Biochemist: How does a nanobody grip a surface made largely of loops, where exposed backbone needs hydrogen-bond partners and neighbouring nonpolar side chains need cover? That is the problem posed by this site on the Clp R domain of the probable ATP-dependent Clp protease ATP-binding subunit from Chlamydia pneumoniae.

The target is: FEKFTNRAKQVIKLAKKEAQRLNHNYLGTEHILLGLLKLGQGVAVNVLRNLGIDFDTARQEVERLIGYGPEIQVYGDPALTGRVKKSFESANEEASLLEHNYVGTEHLLLGILHQSDSVALQVLENLHIDPREVRKEILKELET

The starting nanobody is: EVQLVESGGRLVRTGGSLRLSCAASGSVSSIGSMGWFRQAPGKEREVVALIQVIVGETWHADFVKGRFTISRDNAKNTVYLQMNSLKPEDTAVYYCAAGGRRSGTTYWGQGTQVTVSS

This is the structural model for those sequences.
Amino acid sequence: FEKFTNRAKQVIKLAKKEAQRLNHNYLGTEHILLGLLKLGQGVAVNVLRNLGIDFDTARQEVERLIGYGPEIQVYGDPALTGRVKKSFESANEEASLLEHNYVGTEHLLLGILHQSDSVALQVLENLHIDPREVRKEILKELET
Amino acid sequence: EVQLVESGGRLVRTGGSLRLSCAASGSVSSIGSMGWFRQAPGKEREVVALIQVIVGETWHADFVKGRFTISRDNAKNTVYLQMNSLKPEDTAVYYCAAGGRRSGTTYWGQGTQVTVSS
């Protein structure tokens, strides 16, 4: 996370809180998506909001699609899934290709969009948001 | 309603192997994750392994890492726990659990006894 902006780091913190609320001891792309929307700041969430996603609708769809984990007395800190690790690798690659020396919320979202079978992409599609349009709008915002 | 039925628990020798099964039935389409928990006499129930049903991501507790493997058969709605290199401290009742659609809803099986002899 050394190159993550303060907003990107806060997205991960919020995503972990969402995973804990759902009784998930893992951090998935769906939780990162919820963290992006819950933060409410940055390039990625501005694009998502402009395309018609709000936090409450995404949260309800994540709950409907994947449900809660078993409730137990204590879960530890959510561990990164393989897809989230790959998403972070892709986010670093996207930042590098754009000649950015940081990883922002826009790069996190671009990295998630690379994960073709991810729960986050299925949530977007179920809410009638085209991932290709999300990518297009992010890249358009970054050209300036 | 979700019903969970465990099977496969028995007596095995130290160093032996065992596979537990958990068949899910009922409203299974809403299950996001399932897992194995265990409880030894006089101890609290502890999580052993979890699996995310949709994408197949898994997690294992450190005390079983490298020895136990959770897996799932999507067609049968069945979760497995492959237990290798068993130790006497693995002796416990093993429970299958699944989370429901709403907060606070957790489904538990009846448990299956695993006993590892010295």
């Amino acid at each position: 996370f050394e190159k993550f902006t303060n907003r990107a780091k806060q997205v991960i913190k919020l995503a972990k809180k969402e995973a804990q609320r759902l009784n998930h001891n893992y951090l998935g792309t769906e939780h990162i998506l919820l963290g992006l929307l819950k933060l409410g700041q940055g390039v990625a969430v501005n694009v998502l909001r402009n395309l018609g996603i709000d936090f409450d609708t995404a949260r309800q769809e994540v709950e409907r699609l994947i449900g809660y984990g078993p409730e137990i007395q204590v879960y530890g800190d959510p561990a990164l899934t393989g897809r989230v690790k790959k998403s972070f690798e892709s986010a670093n690659e996207e930042a590098s290709l754009l000649e950015h020396n940081y990883v922002g919320t826009e790069h996190l979202l671009l990295g998630i969009l690379h994960q073709s079978d991810s729960v986050a992409l299925q949530v977007l599609e179920n809410l009638h948001i085209d991932p290709r349009e999300v990518r297009k709008e992010i890249l358009k915002e970054l050209e300036t | 309603e979700v019903q969970l039925v465990e099977s496969g628990g028995r007596l095995v020798r130290t160093g032996g192997s065992l596979r537990l099964s958990c068949a899910a039935s009922g409203s299974v389409s809403s299950i996001g994750s399932m897992g194995w928990f265990r409880q030894a006499p006089g101890k609290e129930r502890e999580v052993v392994a979890l699996i995310q049903v949709i994408v197949g991501e898994t997690w294992h507790a450190d005390f079983v890492k490298g020895r136990f493997t959770i897996s799932r058969d999507n067609a049968k709605n069945t979760v497995y726990l492959q237990m290798n290199s068993l130790k006497p401290e693995d002796t416990a009742v093993y429970y299958c659990a699944a989370g429901g659609r709403r907060s606070g809803t957790t489904y538990w099986g009846q448990g299956t006894q695993v006993t590892v002899s010295s």

Structural biologist: Every structure and binding outcome here is computed, not measured. Numbering runs sequentially along each chain, without an antibody scheme. We compare each variant with the parent sequence, the best design so far.

Biochemist: What happens with W59L in CDR2 and A97I in CDR3?

Structural biologist: Predicted binding is weaker. In the parent sequence, Trp59 rests against target Asn25 and Ala97 against target Pro70. The variant has no reliable placement, so I cannot tell whether losing the broad ring or enlarging the alanine is responsible.

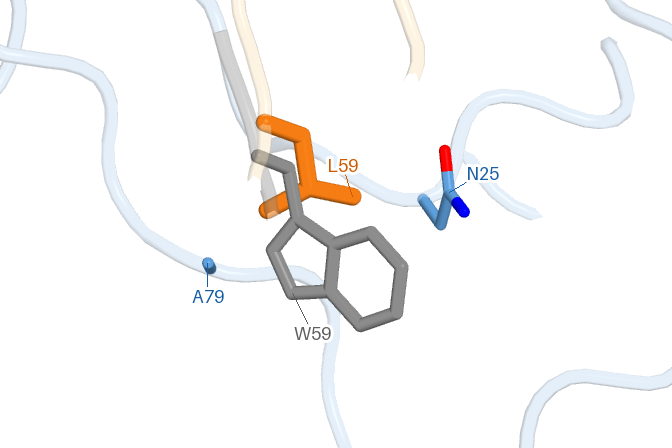
W59L is shown near target Asn25 and Ala79, with the old side chain gray, the new one orange and target residues blue. The close-ups each come from a single predicted structure, whose polar contacts are dashed; the discussion ignores those that don't recur across predictions.

Biochemist: And E57P, R101K and T106S together?

Structural biologist: They score about level, so the parent sequence stays. Pro57 mostly gives up the glutamate's contact with target Thr81. Where Arg101 only grazes the target, Lys101 hydrogen-bonds to its Arg64 backbone and lies against its Ile66 and Gly67. Ser106 keeps threonine's bond to the target's Glu71 backbone but loses the packing against Pro70. Gains and losses may cancel.

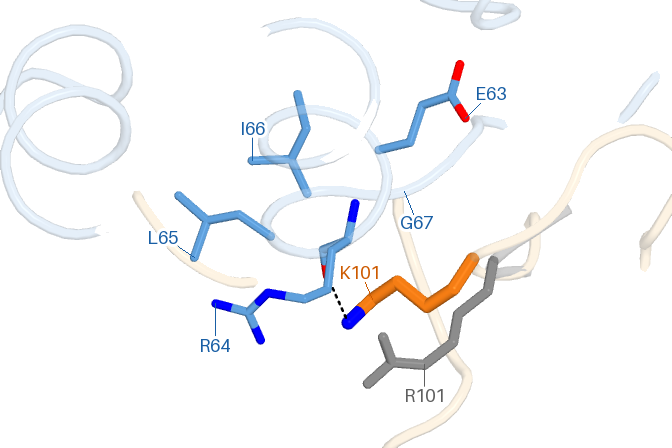
R101K is shown with target residues Glu63 through Gly67.

Biochemist: What about S33V in CDR1, with Q52W and E57K in CDR2?

Structural biologist: That variant scores far below the parent sequence. Beforehand, Ser33 skims the target's loops, Gln52 lies against its Tyr26, and Glu57 against its Thr81. A bulky indole or a reversed charge could be disruptive, but the new complex is too uncertain to single out a cause.

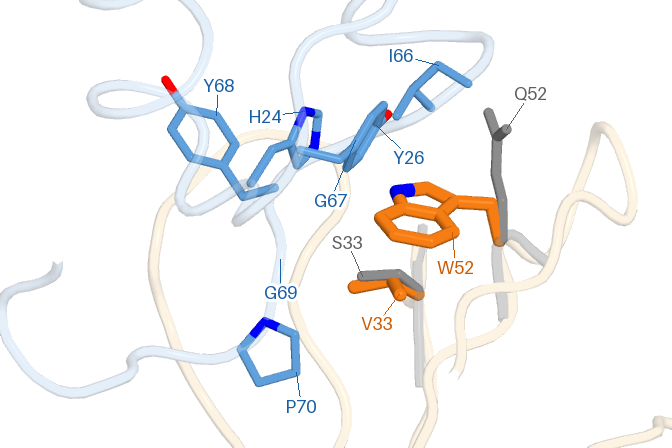
Q52W and S33V appear near target His24, Tyr26 and Ile66 through Pro70, with the old binder laid onto the new pose.

Biochemist: How does T106H fare alone?

Structural biologist: It comes out behind in the prediction. His106 still meets target Pro70, but threonine's hydrogen bond to the target's Glu71 backbone disappears, as does framework contact with target Ile72. I infer that a short hydroxyl side chain reaches this backbone better than an imidazole can.

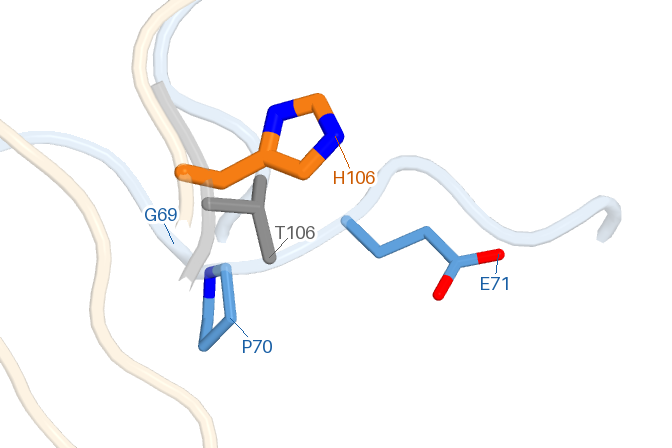
T106H is shown beside target Gly69, Pro70 and Glu71.

Biochemist: And E57L?

Structural biologist: Predicted binding is essentially unchanged, and the replacement is not kept. Glu57's contact with target Thr81 gives way to a leucine that merely brushes target Arg83 and Val119. The negative charge seems dispensable in this background.

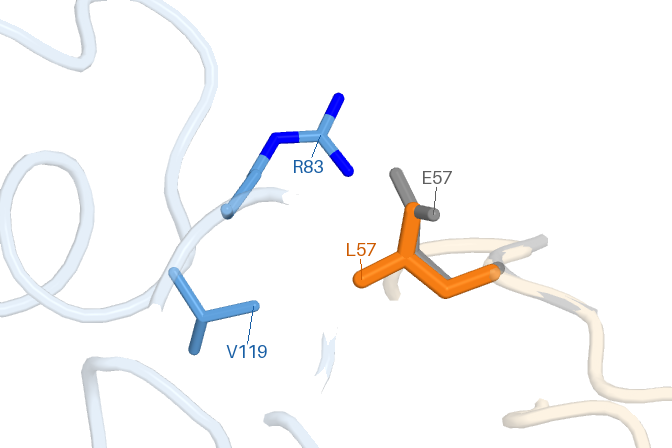
E57L appears near target Arg83 and Val119, with the old binder laid onto the new pose.

Biochemist: What does pairing R102M with T106S in CDR3 do?

Structural biologist: The pair scores above the parent sequence and takes its place. Met102, like the arginine, only grazes target Tyr68. Ser106 retains the bond to the target's Glu71 backbone, while binder Leu50 gains contact with target Tyr26. These contacts don't clearly explain the gain. T106S also appears in an earlier neutral variant, and neither replacement is isolated.

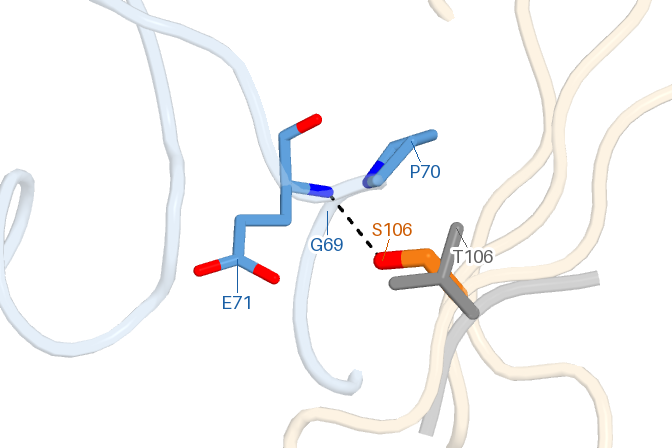
T106S is shown beside target Gly69, Pro70 and Glu71.

Biochemist: From there, what about M102Y?

Structural biologist: It roughly ties in the prediction, so methionine stays. Tyr102 trades a glancing contact with target Tyr68 for packing against Glu63 and Arg64 on a target helix. Added contact need not bring added benefit.

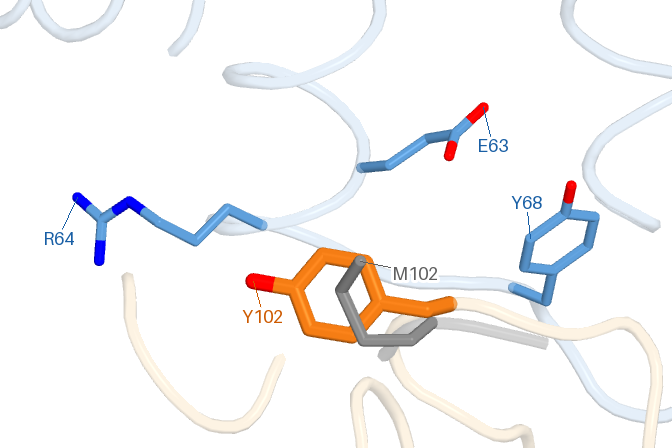
M102Y is shown with target Glu63, Arg64 and Tyr68.

Biochemist: And G99K with G104F?

Structural biologist: This is expected to be a much weaker binder, and it finds no dependable position on the target. Both CDR3 glycines originally sit just at the edge of target Tyr68. Glycine allows close approach and unusual backbone angles, so large side chains may crowd or reshape the loop.

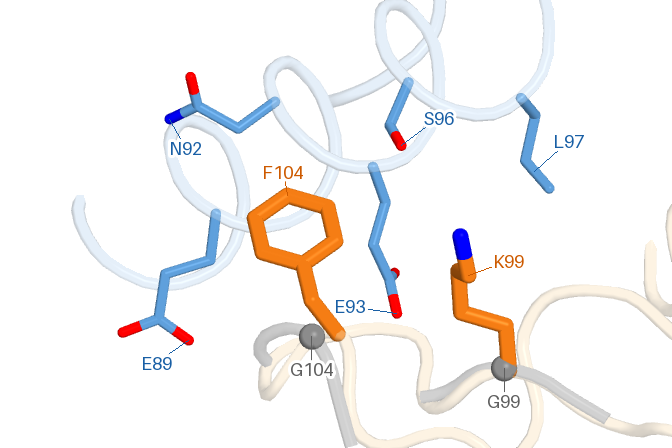
G104F and G99K appear near target Glu89, Asn92, Glu93, Ser96 and Leu97, with the old binder laid onto the new pose.

Biochemist: What does S106H do in this background?

Structural biologist: It falls far behind in the prediction. The hydroxyl that bonds to the target's Glu71 backbone is gone, and the resulting geometry is unreliable. Together with T106H, this suggests that the position suits serine or threonine better than histidine.

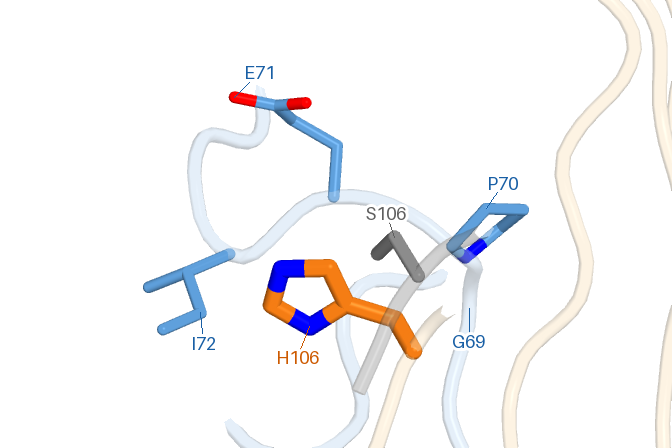
S106H is shown with target residues Gly69 through Ile72.

Biochemist: How about S33I, R101W and T105S?

Structural biologist: Predicted binding is stronger, and all three enter the parent sequence. Ser33's hydrogen bond to the target's Tyr68 backbone gives way to Ile33 nestling among target His24, Tyr26, Ile66 and Gly69. Arg101 bonds to the backbone of target Arg64 but brings two positive charges close; Trp101 loses both features and only brushes the target. Position 105 makes no lasting contact either way. Better nonpolar burial and less repulsion are plausible reasons, though not separable here.

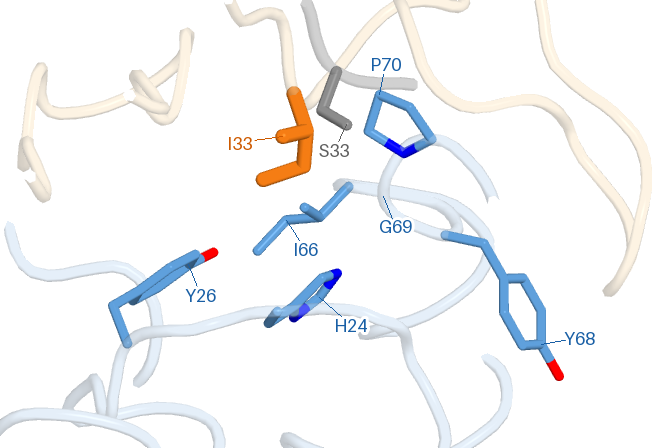
S33I is shown among target His24, Tyr26, Ile66, Tyr68, Gly69 and Pro70.

Biochemist: What follows from I33S with M102Y?

Structural biologist: That variant scores below the parent sequence. Ser33 regains its bond to the target's Tyr68 backbone but surrenders isoleucine's packing, while position 102 remains marginal. Since M102Y alone is neutral in an earlier background, the loss probably comes from position 33, where filling space seems worth more than the hydrogen bond.

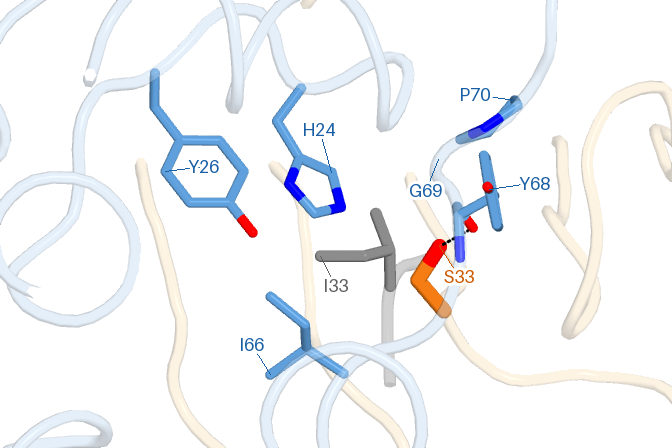
I33S is shown among target His24, Tyr26, Ile66, Tyr68, Gly69 and Pro70.

Biochemist: And W59L, G100L and S103F?

Structural biologist: Predicted binding is far weaker. In the parent sequence, Trp59 covers target Asn25 and bonds to its backbone, Gly100 pairs backbone to backbone with target Tyr68, and Ser103 leans on that tyrosine. No trustworthy arrangement emerges for the variant. Extra bulk might disturb the backbone pairing, and losing the indole may also matter.

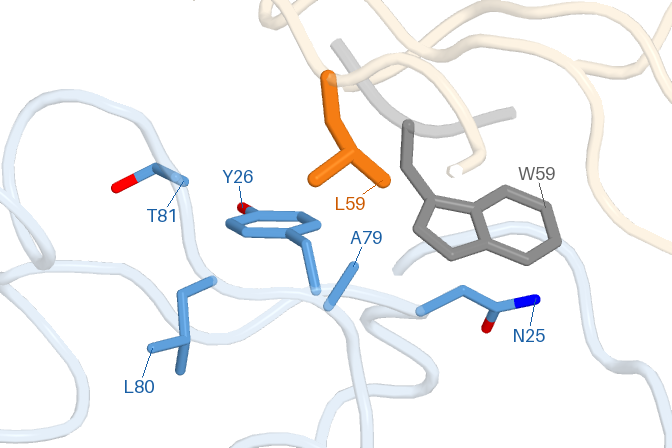
W59L is shown near target Asn25, Tyr26 and Ala79 through Thr81.

Biochemist: What about I54M, W59Q and S106H?

Structural biologist: They score far below the parent sequence, with the docking left uncertain. Ile54 originally lies against target Leu65 and Ile66, Trp59 against target Asn25, and Ser106 bonds to target Glu71. S106H alone causes a large drop earlier and might suffice here, so we learn little about the other two.

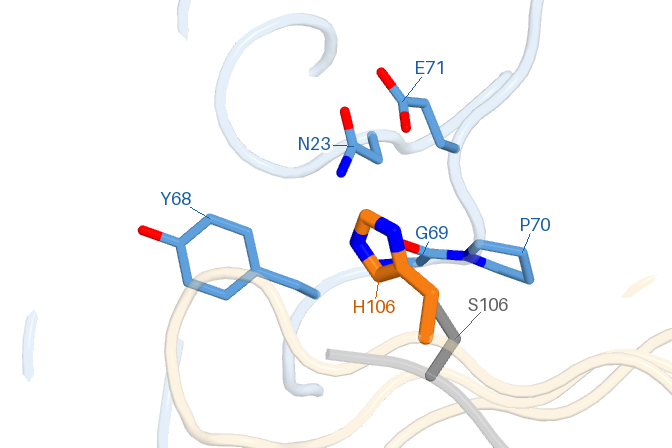
S106H is shown with target Asn23 and Tyr68 through Glu71.

Biochemist: And G32A in CDR1?

Structural biologist: It comes out ahead in the prediction and is kept. Gly32 hardly reaches target Ile66, whereas Ala32 settles against target Gly67. Binder Ile33 also gains contact with target Tyr68, although binder Val55 leaves target Arg83 and Val119. A methyl group probably fits well over the backbone that the target's glycine leaves exposed.

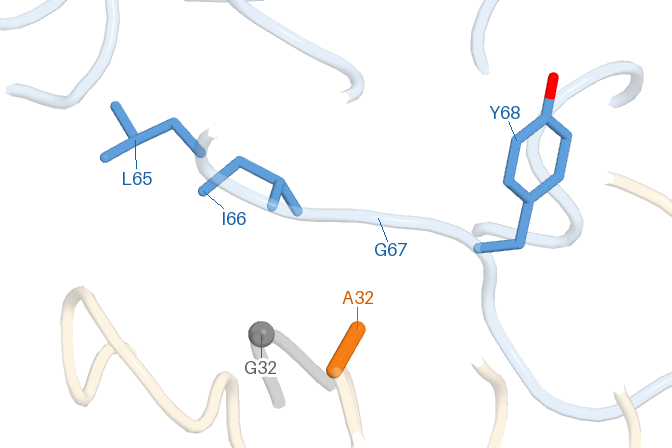
G32A is shown beside target residues Leu65 through Tyr68.

Biochemist: Which design is best overall?

Structural biologist: That variant, carrying G32A, S33I, R101W, R102M, T105S and T106S. It is expected to be a much stronger binder than the starting nanobody, and its interface is confidently modelled.

Its sequence is: EVQLVESGGRLVRTGGSLRLSCAASGSVSSIAIMGWFRQAPGKEREVVALIQVIVGETWHADFVKGRFTISRDNAKNTVYLQMNSLKPEDTAVYYCAAGGWMSGSSYWGQGTQVTVSS

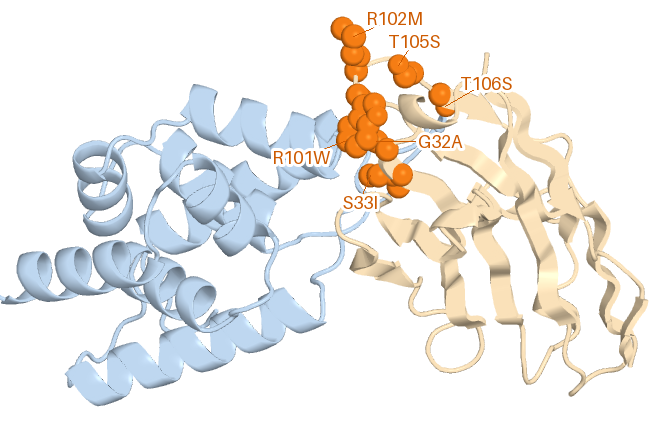
The whole final complex is shown with the target pale blue, the binder pale orange and side chains that differ from the start as orange spheres.

Biochemist: So what does this target want from a binder?

Structural biologist: The predictions favor a close fit along the target's Ile66 to Ile72 stretch. That means a small alanine at binder position 32, a nonpolar isoleucine at 33, Gly100 pairing with the target's Tyr68 backbone, and a short hydroxyl side chain at 106 for its Glu71 backbone. Binder Phe37, Ala97 and Trp108 cover target Pro70, while Trp59, Leu50 and Gln52 engage the target's Asn25 and Tyr26 patch.

Uncharged residues at 101 and 102 accompany gains, with Trp101 finally resting against target Arg64, Ile66 and Gly67, but neither charge removal is isolated. Binder Glu57 ends up in a salt bridge with target Arg83, although leucine is tolerated there earlier.

The clearest thing to avoid is histidine at 106. On the less direct evidence of combined replacements, the predictions also favor keeping Trp59, avoiding tryptophan at 52, and leaving CDR3 positions 99, 100, 103 and 104 small.